# Side-chain replacements in an antibody Fv against a ribosomal subunit interface protein

The target was a bacterial ribosomal subunit interface protein, or possibly one domain of it. The site covered part of its β-sheet, an adjoining loop and helix, and the C-terminal tail. All complexes were modeled, and the binding outcomes drawn from them are predictions, not measurements.

Target: MQVQINTDKNIKGGVPLSNHVQALLETRLHRYRDRLTRIEAHLSDENGHKSGSGGDDKRCVMEARPRGLHPLAVTHVAGNLDQALTGACEKLERLLESTLSQLDDPRGKPLENFD

Starting Fv: VH: QVQLVQSGAEVKKPGSSVKVSCKASGGSLSRHYMGWVRQAPGQGLEWVGSVFTEIDKPNYARKFQGRVTITADKSSNIAYMELTSLRFEDTAVYYCARGLTRTLDDIAYLLFIGYGVWGQGTTVTVSS VL: QSALTQPPSASGSPGQSVTISCTGTYNDVKDLKYVSWYQQHAGKVPKLMIFEVKKRPSGVPDRFSGSKSGNTASLTVSGLQAEDEADYYCSSHISGTNTYVFGGGTKLTVL

Predicted structure:
């Protein structure tokens, strides 16, 4: 499982942030490490100058690439980067559990509408 | 219905650059892959690259790495492809295309890999 | 380099079935789980006919069907009609790099 992190220009990235994200994902998603080829995370600051500290202005988007599935993506917005990362990771864990459970039980797969 | 409308035909000299635009109407580029596919005269389809509009990191075919830049501006609903150091063999019709997506809820998406909506194409001619 | 190989041409008479093959060479397209098929009439833009091996977008008639066996995917056009005369391209997603590749195309002629 390969992990990559990107930040927008309003967020300082670097080796410490990349190490933190990698450790978080390897810990929380360990049981999926053989089911995933790659996770890409994008961190951005949506409204940092408008609402002061009261807004949810840090955003994390994670794109996960499971073997045998289309890519999955989740989004989480929170008051700071760590909460945005943790929240996105939790959503991704639940999405993977739900999605992979349906694949391991092939009965009743519905016809999908897509955009 | 979503439609993709591309910028007009371009005639360029070798060594120059071209930037093609692709504007969506009747739908959004947000939460989609936006891809670029070219077709030289009498030839097949060739994938150039794509960008997931929610993440600021495109993917390019190896052949184009270092010469192509693919971007999307979600606020204007426009995707772009810029190709530099143009050669005669870059003469082609360039298509933008929007990838399939299924939204599972407000915060989660399945990103199908296949292009369901195509622009009309932009002819780029490289000649001296 | 790694490519999807298609026959350059195929043909059939109205009402018959025609199958177009798409073979992955190795490594990048071994699994063929993300194969799509596109139809392109002369002078027109491509149209998605099949994705994820066998799924049809809305509006694509069920006489277009997809399948795979090993490293070969197939598009079958049954009840062949004159308007099915077009070029057909297979394509595959490469999940390791999140990239995409097209086959060389097959010209389908309706006799």
């Amino acid at each position: 499982m390969q992990v990559q992190i990107n930040t927008d220009k309003n967020i300082k990235g670097g080796v410490p942030l990349s190490n933190h994200v990698q450790a978080l994902l390897e810990t929380r998603l360990h049981r999926y490490r053989d089911r995933l080829t790659r996770i890409e995370a994008h961190l951005s600051d949506e409204n940092g100058h408008k609402s002061g500290s009261g807004g949810d202005d840090k955003r994390c988007v994670m794109e996960a690439r499971p073997r045998g599935l289309h890519p999955l993506a989740v989004t989480h917005v929170a008051g700071n980067l760590d909460q945005a990362l943790t929240g996105a990771c939790e959503k991704l864990e639940r999405l993977l559990e739900s999605t992979l459970s349906q694949l391991d039980d092939p009965r009743g797969k519905p016809l999908e509408n897509f955009d | 219905q979503v439609q993709l409308v591309q910028s007009g035909a371009e005639v360029k000299k070798p060594g120059s650059s071209v930037k093609v635009s692709c504007k969506a109407s009747g739908g959004s580029l947000s939460r989609h892959y936006m891809g670029w596919v070219r077709q030289a005269p009498g030839q097949g389809l060739e994938w150039v690259g794509s960008v997931f509009t929610e993440i600021d990191k495109p993917n390019y075919a190896r052949k184009f790495q270092g010469r192509v830049t693919i971007t999307a501006d979600k606020s204007s609903n426009i995707a772009y492809m810029e190709l530099t150091s143009l050669r005669f063999e870059d003469t082609a019709v360039y298509y933008c295309a929007r990838g399939l997506t299924r939204t599972l809820d407000d915060i989660a998406y399945l990103l199908f890999i296949g292009y369901g909506v195509w622009g009309q194409g932009t002819t780029v001619t490289v000649s001296s | 380099q790694s490519a999807l190989t298609q026959p350059p041409s195929a043909s059939g008479s109205p009402g018959q079935s025609v199958t177009i093959s798409c073979t992955g060479t190795y490594n990048d397209v071994k699994d063929l789980k993300y194969v799509s098929w596109y139809q392109q009439h002369a002078g027109k833009v491509p149209k998605l006919m099949i994705f994820e091996v066998k799924k049809r977008p809305s509006g694509v008639p069920d006489r277009f069907s997809g399948s795979k066996s090993g490293n070969t995917a197939s598009l079958t056009v049954s009840g062949l009609q004159a308007e099915d005369e077009a070029d057909y391209y297979c394509s595959s997603h490469i999940s390791g790099t999140n990239t995409y590749v097209f086959g060389g195309g097959t010209k389908l002629t309706v006799l």

Numbering is sequential along each chain. Binder residues are marked VH or VL, and unmarked residues belong to the target. Each mutant was made from and compared with the parent sequence, the best design up to that point. Replacements were carried forward only where stated.

## Mutant 1

VH Glu54→Gly removed a CDR-H2 salt bridge to Arg59. VH Ile107→Val shortened a CDR-H3 residue that touched Lys91 and backbone-bonded to Thr75, while VL Ser58→Glu changed one without steady contacts. The predicted effect was strongly negative. No reliable complex emerged, so the lost salt bridge was only a possible cause.

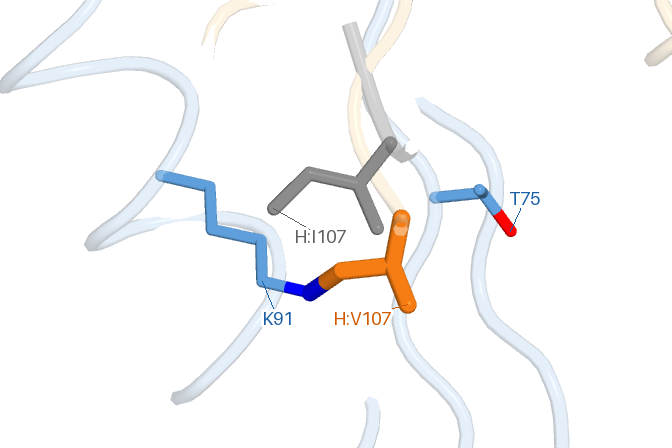
VH Ile107→Val with Thr75 and Lys91, showing the old side chain in gray, the new in orange and target residues in blue. Dashes in these pictures mark polar contacts in a single prediction; the text follows the consensus of the predictions, so the two can differ.

## Mutant 2

Three CDR-H3 replacements were combined: VH Thr101→Ile, backbone-bonded to Asp115; VH Ile107→Asp, beside Thr75 and Lys91; and VH Leu110→Tyr, against Leu72. By the model, this mutant was far more likely to bind, and it became the parent sequence.

VH Ile101 added packing against Asp115, and VH Asp107 formed a salt bridge with Lys91, both keeping their backbone bonds. VH Tyr110 reached beyond Leu72 to helix residues Leu95 and Thr99, hydrogen-bonding to the latter. Charge pairing and fuller packing probably helped, though their shares could not be separated.

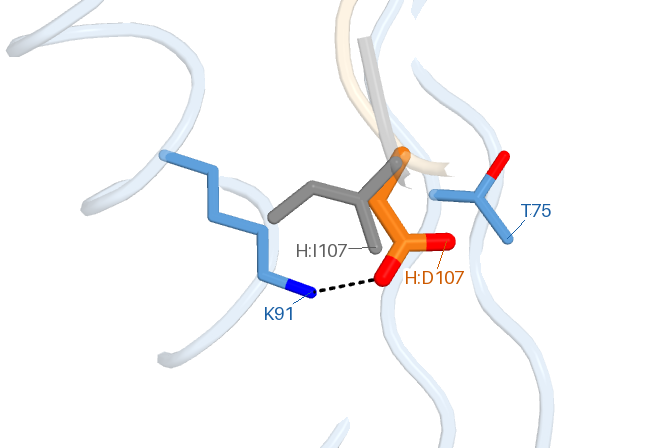
VH Ile107→Asp with Thr75 and Lys91.

## Mutant 3

VH Leu104→Ile altered a contact with Leu95. VH Tyr109→Lys and VH Phe112→Leu replaced rings lying against Ala73 and Pro71, at positions hydrogen-bonded through the backbone to Ala73 and His70. Predicted binding became far less likely. The binder shifted and both bonds disappeared, although VH Ile104 still met Leu95. VH Lys109 sat near Arg94, suggesting charge repulsion.

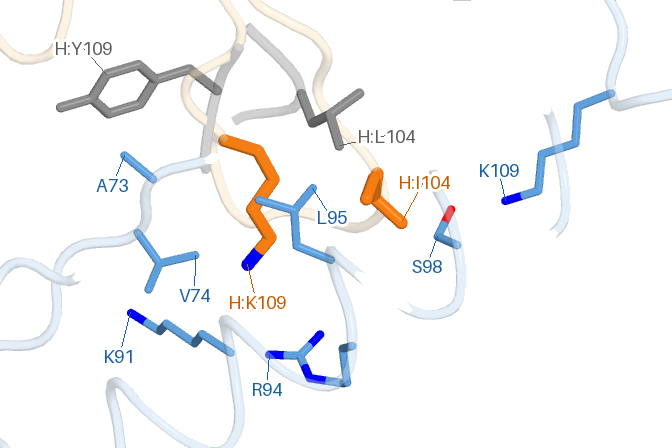
VH Tyr109→Lys and VH Leu104→Ile with Ala73, Val74, Lys91, Arg94 and Leu95.

## Mutant 4

VH Tyr33→Lys replaced a CDR-H1 hydrogen-bond partner of Glu63. It came with VH Phe52→Tyr, against Glu63 and Ala73, and VH Phe112→Ile, at His70 and Pro71. The predicted effect was negative. VH Lys33 formed a salt bridge with Glu63, but VH Tyr52 traded Ala73 for Val61, and VH Ile112 left Pro71 for His70 and Phe114. The new charge pair apparently could not offset the disturbed packing.

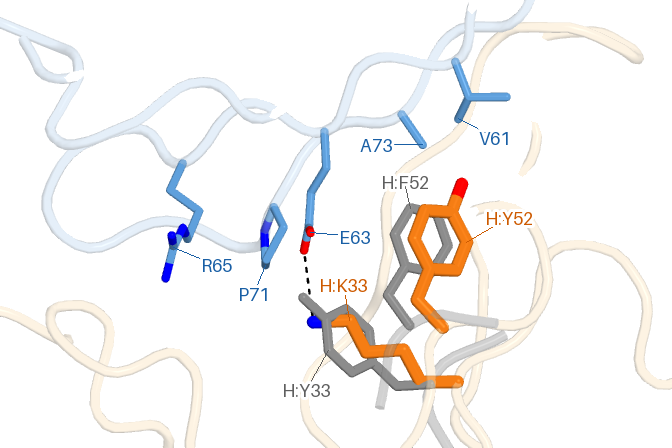
VH Phe52→Tyr and VH Tyr33→Lys with Val61, Glu63, Arg65, Pro71 and Ala73.

## Mutant 5

VH Tyr109→Leu, at Ala73, accompanied VL Asp31→Thr, which grazed Gly68, and VL Phe51→His, a framework contact with Phe114. The model rated binding far less likely. The VL positions kept their contacts, but VH Leu109 moved to Val74 and Lys91, and VH Tyr110 took over the Ala73 backbone bond. CDR-H3 seemed to have slipped along the target strand.

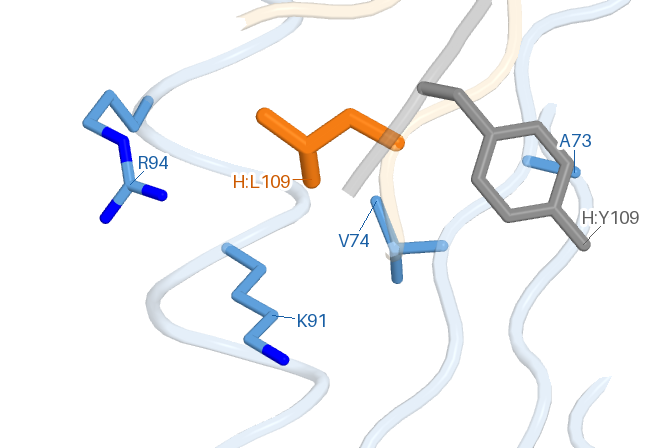
VH Tyr109→Leu with Ala73, Val74, Lys91 and Arg94, the old binder overlaid on the new pose.

## Mutant 6

VH Glu54→Asp shortened the partner of Arg59, VH Tyr110→Ala removed the ring spanning Leu72, Leu95 and Thr99, and VL Asn98→Ser altered a contact with Arg65. This mutant was less likely to bind, by the model. VH Asp54 lost the salt bridge, VH Ala110 no longer met the helix, and VL Ser98 only brushed Arg65. The shorter side chains probably lacked reach.

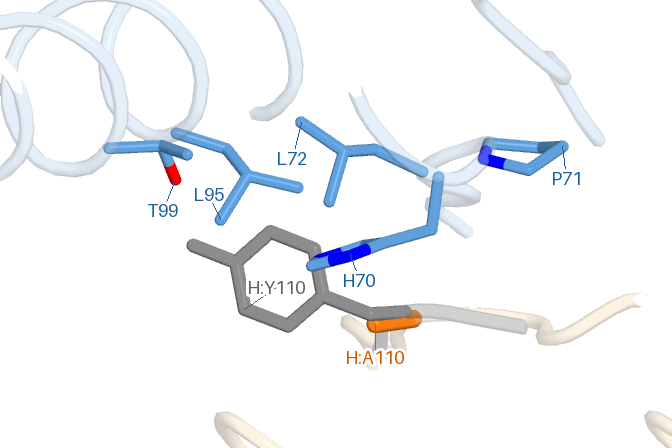
VH Tyr110→Ala with His70, Pro71, Leu72, Leu95 and Thr99.

## Mutant 7

The replacements were VH Phe52→Ile, against Glu63 and Ala73; VH Ile101→Thr, against Asp115; and VH Phe112→Leu, at His70 and Pro71. A large negative effect was predicted. VH Ile52 lost Ala73, VH Thr101 kept only its backbone bond, and VH Leu112 retained Pro71 without the His70 bond. These separate losses may have added up.

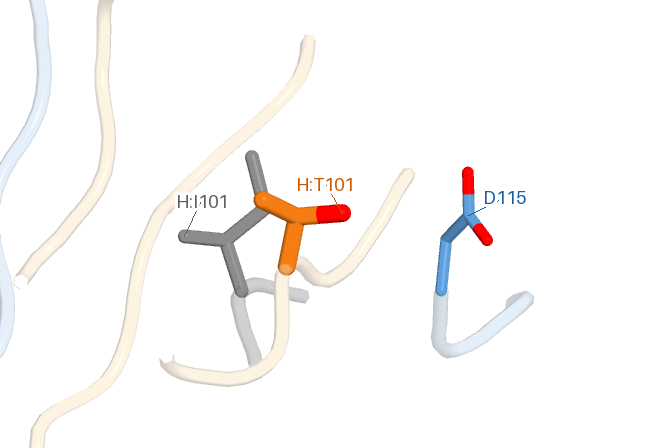
VH Ile101→Thr with Asp115, the old binder overlaid on the new pose.

## Mutant 8

VH Ile101→Leu, at Asp115, was combined with VH Ala108→Gly, which lightly touched Ala73, Val74 and Leu95. VL Ser95→Arg replaced a CDR-L3 residue hydrogen-bonded to the Gly68 backbone. The chance of binding fell sharply in the model, and no dependable pose was found. Glycine may have loosened CDR-H3, or arginine been repelled by Arg67, but no contacts could confirm either.

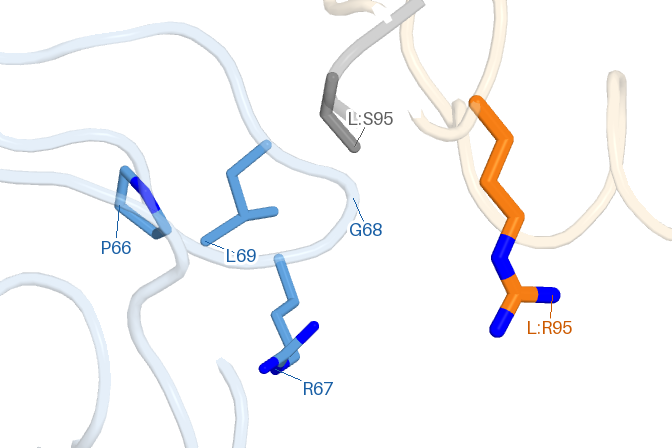
VL Ser95→Arg with Pro66, Arg67, Gly68 and Leu69, the mutant overlaid on the parent's pose.

## Mutant 9

VH Tyr33→His and VH Asp107→Glu changed the partners of Glu63 and Lys91. VH Leu111→Ile altered a residue lying along Pro71, Leu72 and Ala73. The predicted effect was strongly negative. VH His33 made no steady contact, and VH Ile111 held only Pro71. VH Glu107 kept the salt bridge but lost the Thr75 backbone bond, suggesting that length mattered as well as charge.

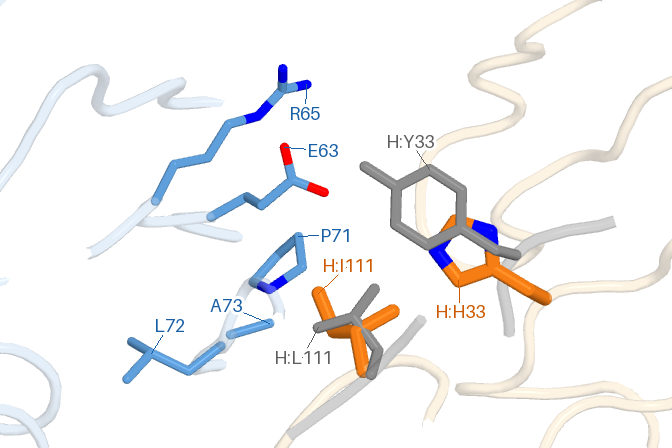
VH Leu111→Ile and VH Tyr33→His with Glu63, Arg65, Pro71, Leu72 and Ala73.

## Mutant 10

VH Leu100→Phe and VH Ile101→Glu changed a marginal and a close neighbor of Asp115, respectively, while VH Asp107→His removed the acid facing Lys91. Binding was predicted to be far less likely. In a shifted pose, VH Phe100 met Asp115, but VH Glu101 lost its backbone bond there, perhaps through repulsion between acids. VH His107 touched Lys91 without the salt bridge or Thr75 bond.

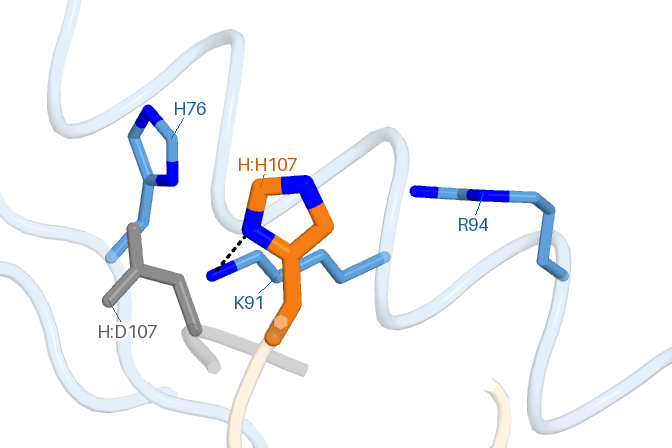
VH Asp107→His with His76, Lys91 and Arg94, the old binder overlaid on the new pose.

## Mutant 11

This mutant carried VH Tyr109→His at Ala73, VL Tyr34→Phe at Leu69 and His70, and VL Phe51→Val at Phe114. The model predicted a large negative effect. VL Phe34 added Gly68, Thr99 and Leu103, while VL Val51 moved to target Leu111. VH His109 slid to Val74 and Lys91, and the Thr75 backbone bond passed to VH Ala108, again suggesting a slipped CDR-H3.

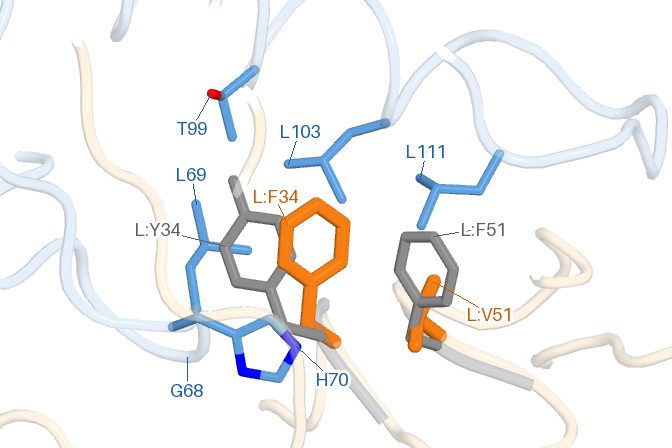
VL Tyr34→Phe and VL Phe51→Val with target Gly68, Leu69, His70, Thr99, Leu103 and Leu111, the old binder overlaid on the new pose.

## Mutant 12

VH Ile101→Thr and VH Tyr110→Leu restored starting residues at the Asp115 and helix contacts, and VH Asp107→Ser neutralized the partner of Lys91. The mutant was less likely to bind, by the model. VH Thr101 lost its packing, and VH Leu110 met only His70. VH Ser107 kept the Thr75 bond and hydrogen-bonded to Lys91, so a small polar residue may have partly substituted for aspartate.

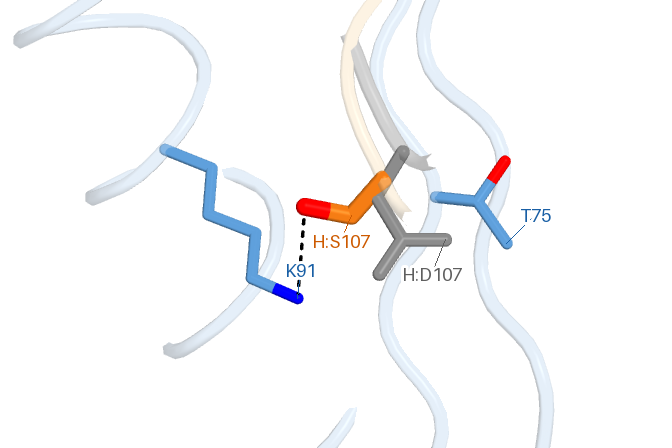
VH Asp107→Ser with Thr75 and Lys91.

## Mutant 13

VH Phe52→Leu, at Glu63 and Ala73, joined VH Tyr110→Ser, at Leu72 and the helix, and VH Ile113→Tyr, at His70 and Phe114. The predicted effect was negative. VH Leu52 kept only Glu63, and VH Tyr113 merely skimmed His70. VH Ser110 fell short of Thr99, implying that a hydroxyl needed the ring's reach.

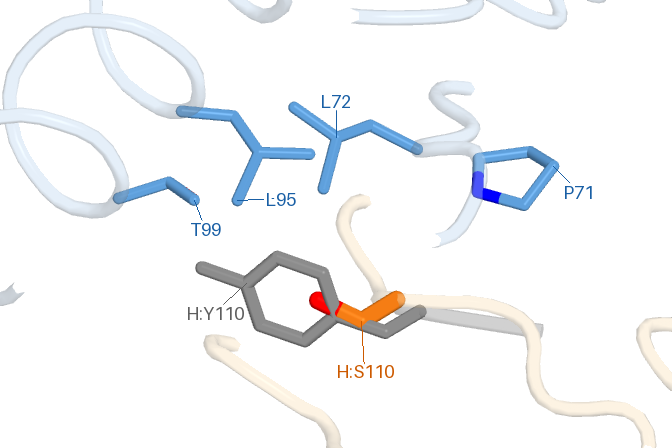
VH Tyr110→Ser with Pro71, Leu72, Leu95 and Thr99.

## Mutant 14

VH Leu100→Ala trimmed a slight contact with Asp115. VL Tyr34→Leu changed a residue against Leu69 and His70, and VL Glu52→Leu one grazing His70 and Phe114. Predicted binding was essentially unchanged, and the parent sequence was retained. VL Leu34 preserved its contacts and VL Leu52 settled against Phe114, possibly balancing reduced VH packing around Asp115.

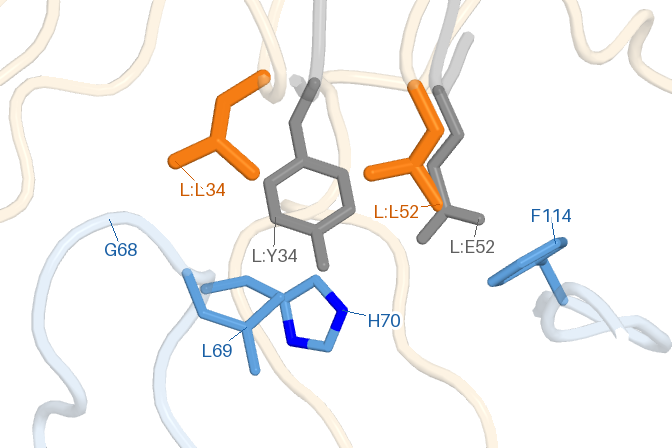
VL Tyr34→Leu and VL Glu52→Leu with Gly68, Leu69, His70 and Phe114.

## Mutant 15

VH Asp107→Ile, at Thr75 and Lys91, was combined with VL His93→Glu, at His70 and Pro71, and VL Asn98→Ser, at Arg65. Binding became far less likely in the model. VL Glu93 formed a salt bridge and VL Ser98 a hydrogen bond with Arg65, but VH Ile107 moved to Arg94, and VH Tyr33 lost its bond to Glu63. The gains at Arg65 apparently did not compensate.

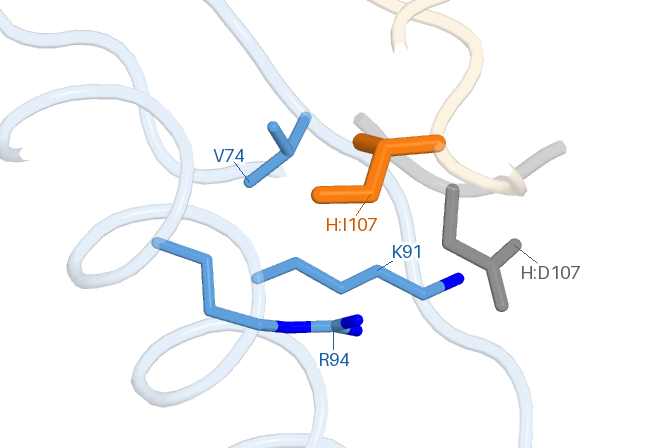
VH Asp107→Ile with Val74, Lys91 and Arg94, the old binder overlaid on the new pose.

## Mutant 16

The replacements were VH Leu104→Val, against target Leu95; VH Phe112→Trp, at His70 and Pro71; and VL Ser95→Trp, at Gly68. The predicted effect was positive, and this mutant became the parent sequence. Both VH positions kept their contacts. VL Trp95 gave up the Gly68 hydrogen bond but spread across Thr37, Arg67 and Gly68. That broader packing was a plausible cause, though it was not tested alone.

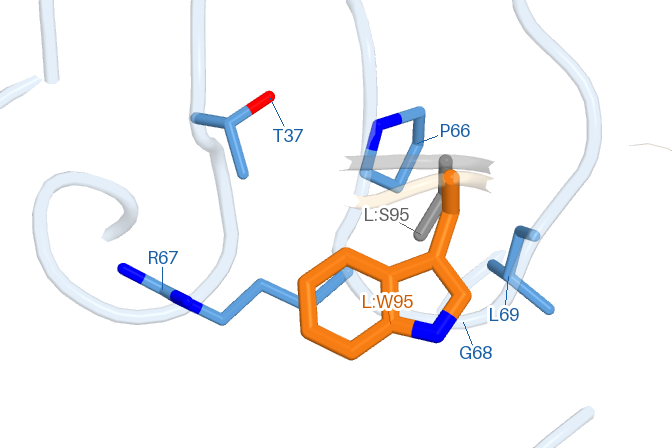
VL Ser95→Trp with Thr37, Pro66, Arg67, Gly68 and Leu69.

## Final design and target preferences

The best design combined the replacements of mutants 2 and 16. By the model, it was far more likely to bind than the starting Fv, and its interface was predicted with confidence.

Final Fv: VH: QVQLVQSGAEVKKPGSSVKVSCKASGGSLSRHYMGWVRQAPGQGLEWVGSVFTEIDKPNYARKFQGRVTITADKSSNIAYMELTSLRFEDTAVYYCARGLIRTVDDDAYYLWIGYGVWGQGTTVTVSS VL: QSALTQPPSASGSPGQSVTISCTGTYNDVKDLKYVSWYQQHAGKVPKLMIFEVKKRPSGVPDRFSGSKSGNTASLTVSGLQAEDEADYYCSSHIWGTNTYVFGGGTKLTVL

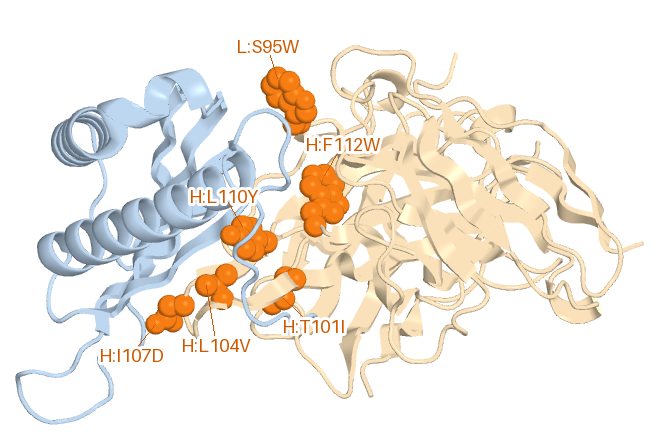
The final complex, with the target pale blue, the binder pale orange and side chains that differ from the start as orange spheres.

Because replacements came in groups, single-position preferences remained inferences. The predictions favored a CDR-H3 backbone paired with Pro71, Ala73 and Thr75. Along it, they favored a short acid at VH 107 for Lys91, tyrosine at VH 109 over Ala73, tyrosine at VH 110 reaching Leu95 and Thr99, leucine at VH 111 and a large aromatic at VH 112 against Pro71.

Around this core, they favored VH Tyr33 and VH Phe52 at Glu63, VH Glu54 reaching Arg59, VH Ile101 against Asp115 and VL Trp95 over the Arg67 loop. VH 100, VL 34 and VL 52 appeared more tolerant. The predictions argued against replacing VH Tyr109, shrinking the rings at VH 52, 110 and 112, placing like charges near Arg94 or Asp115, and gaining salt bridges at the expense of backbone pairing.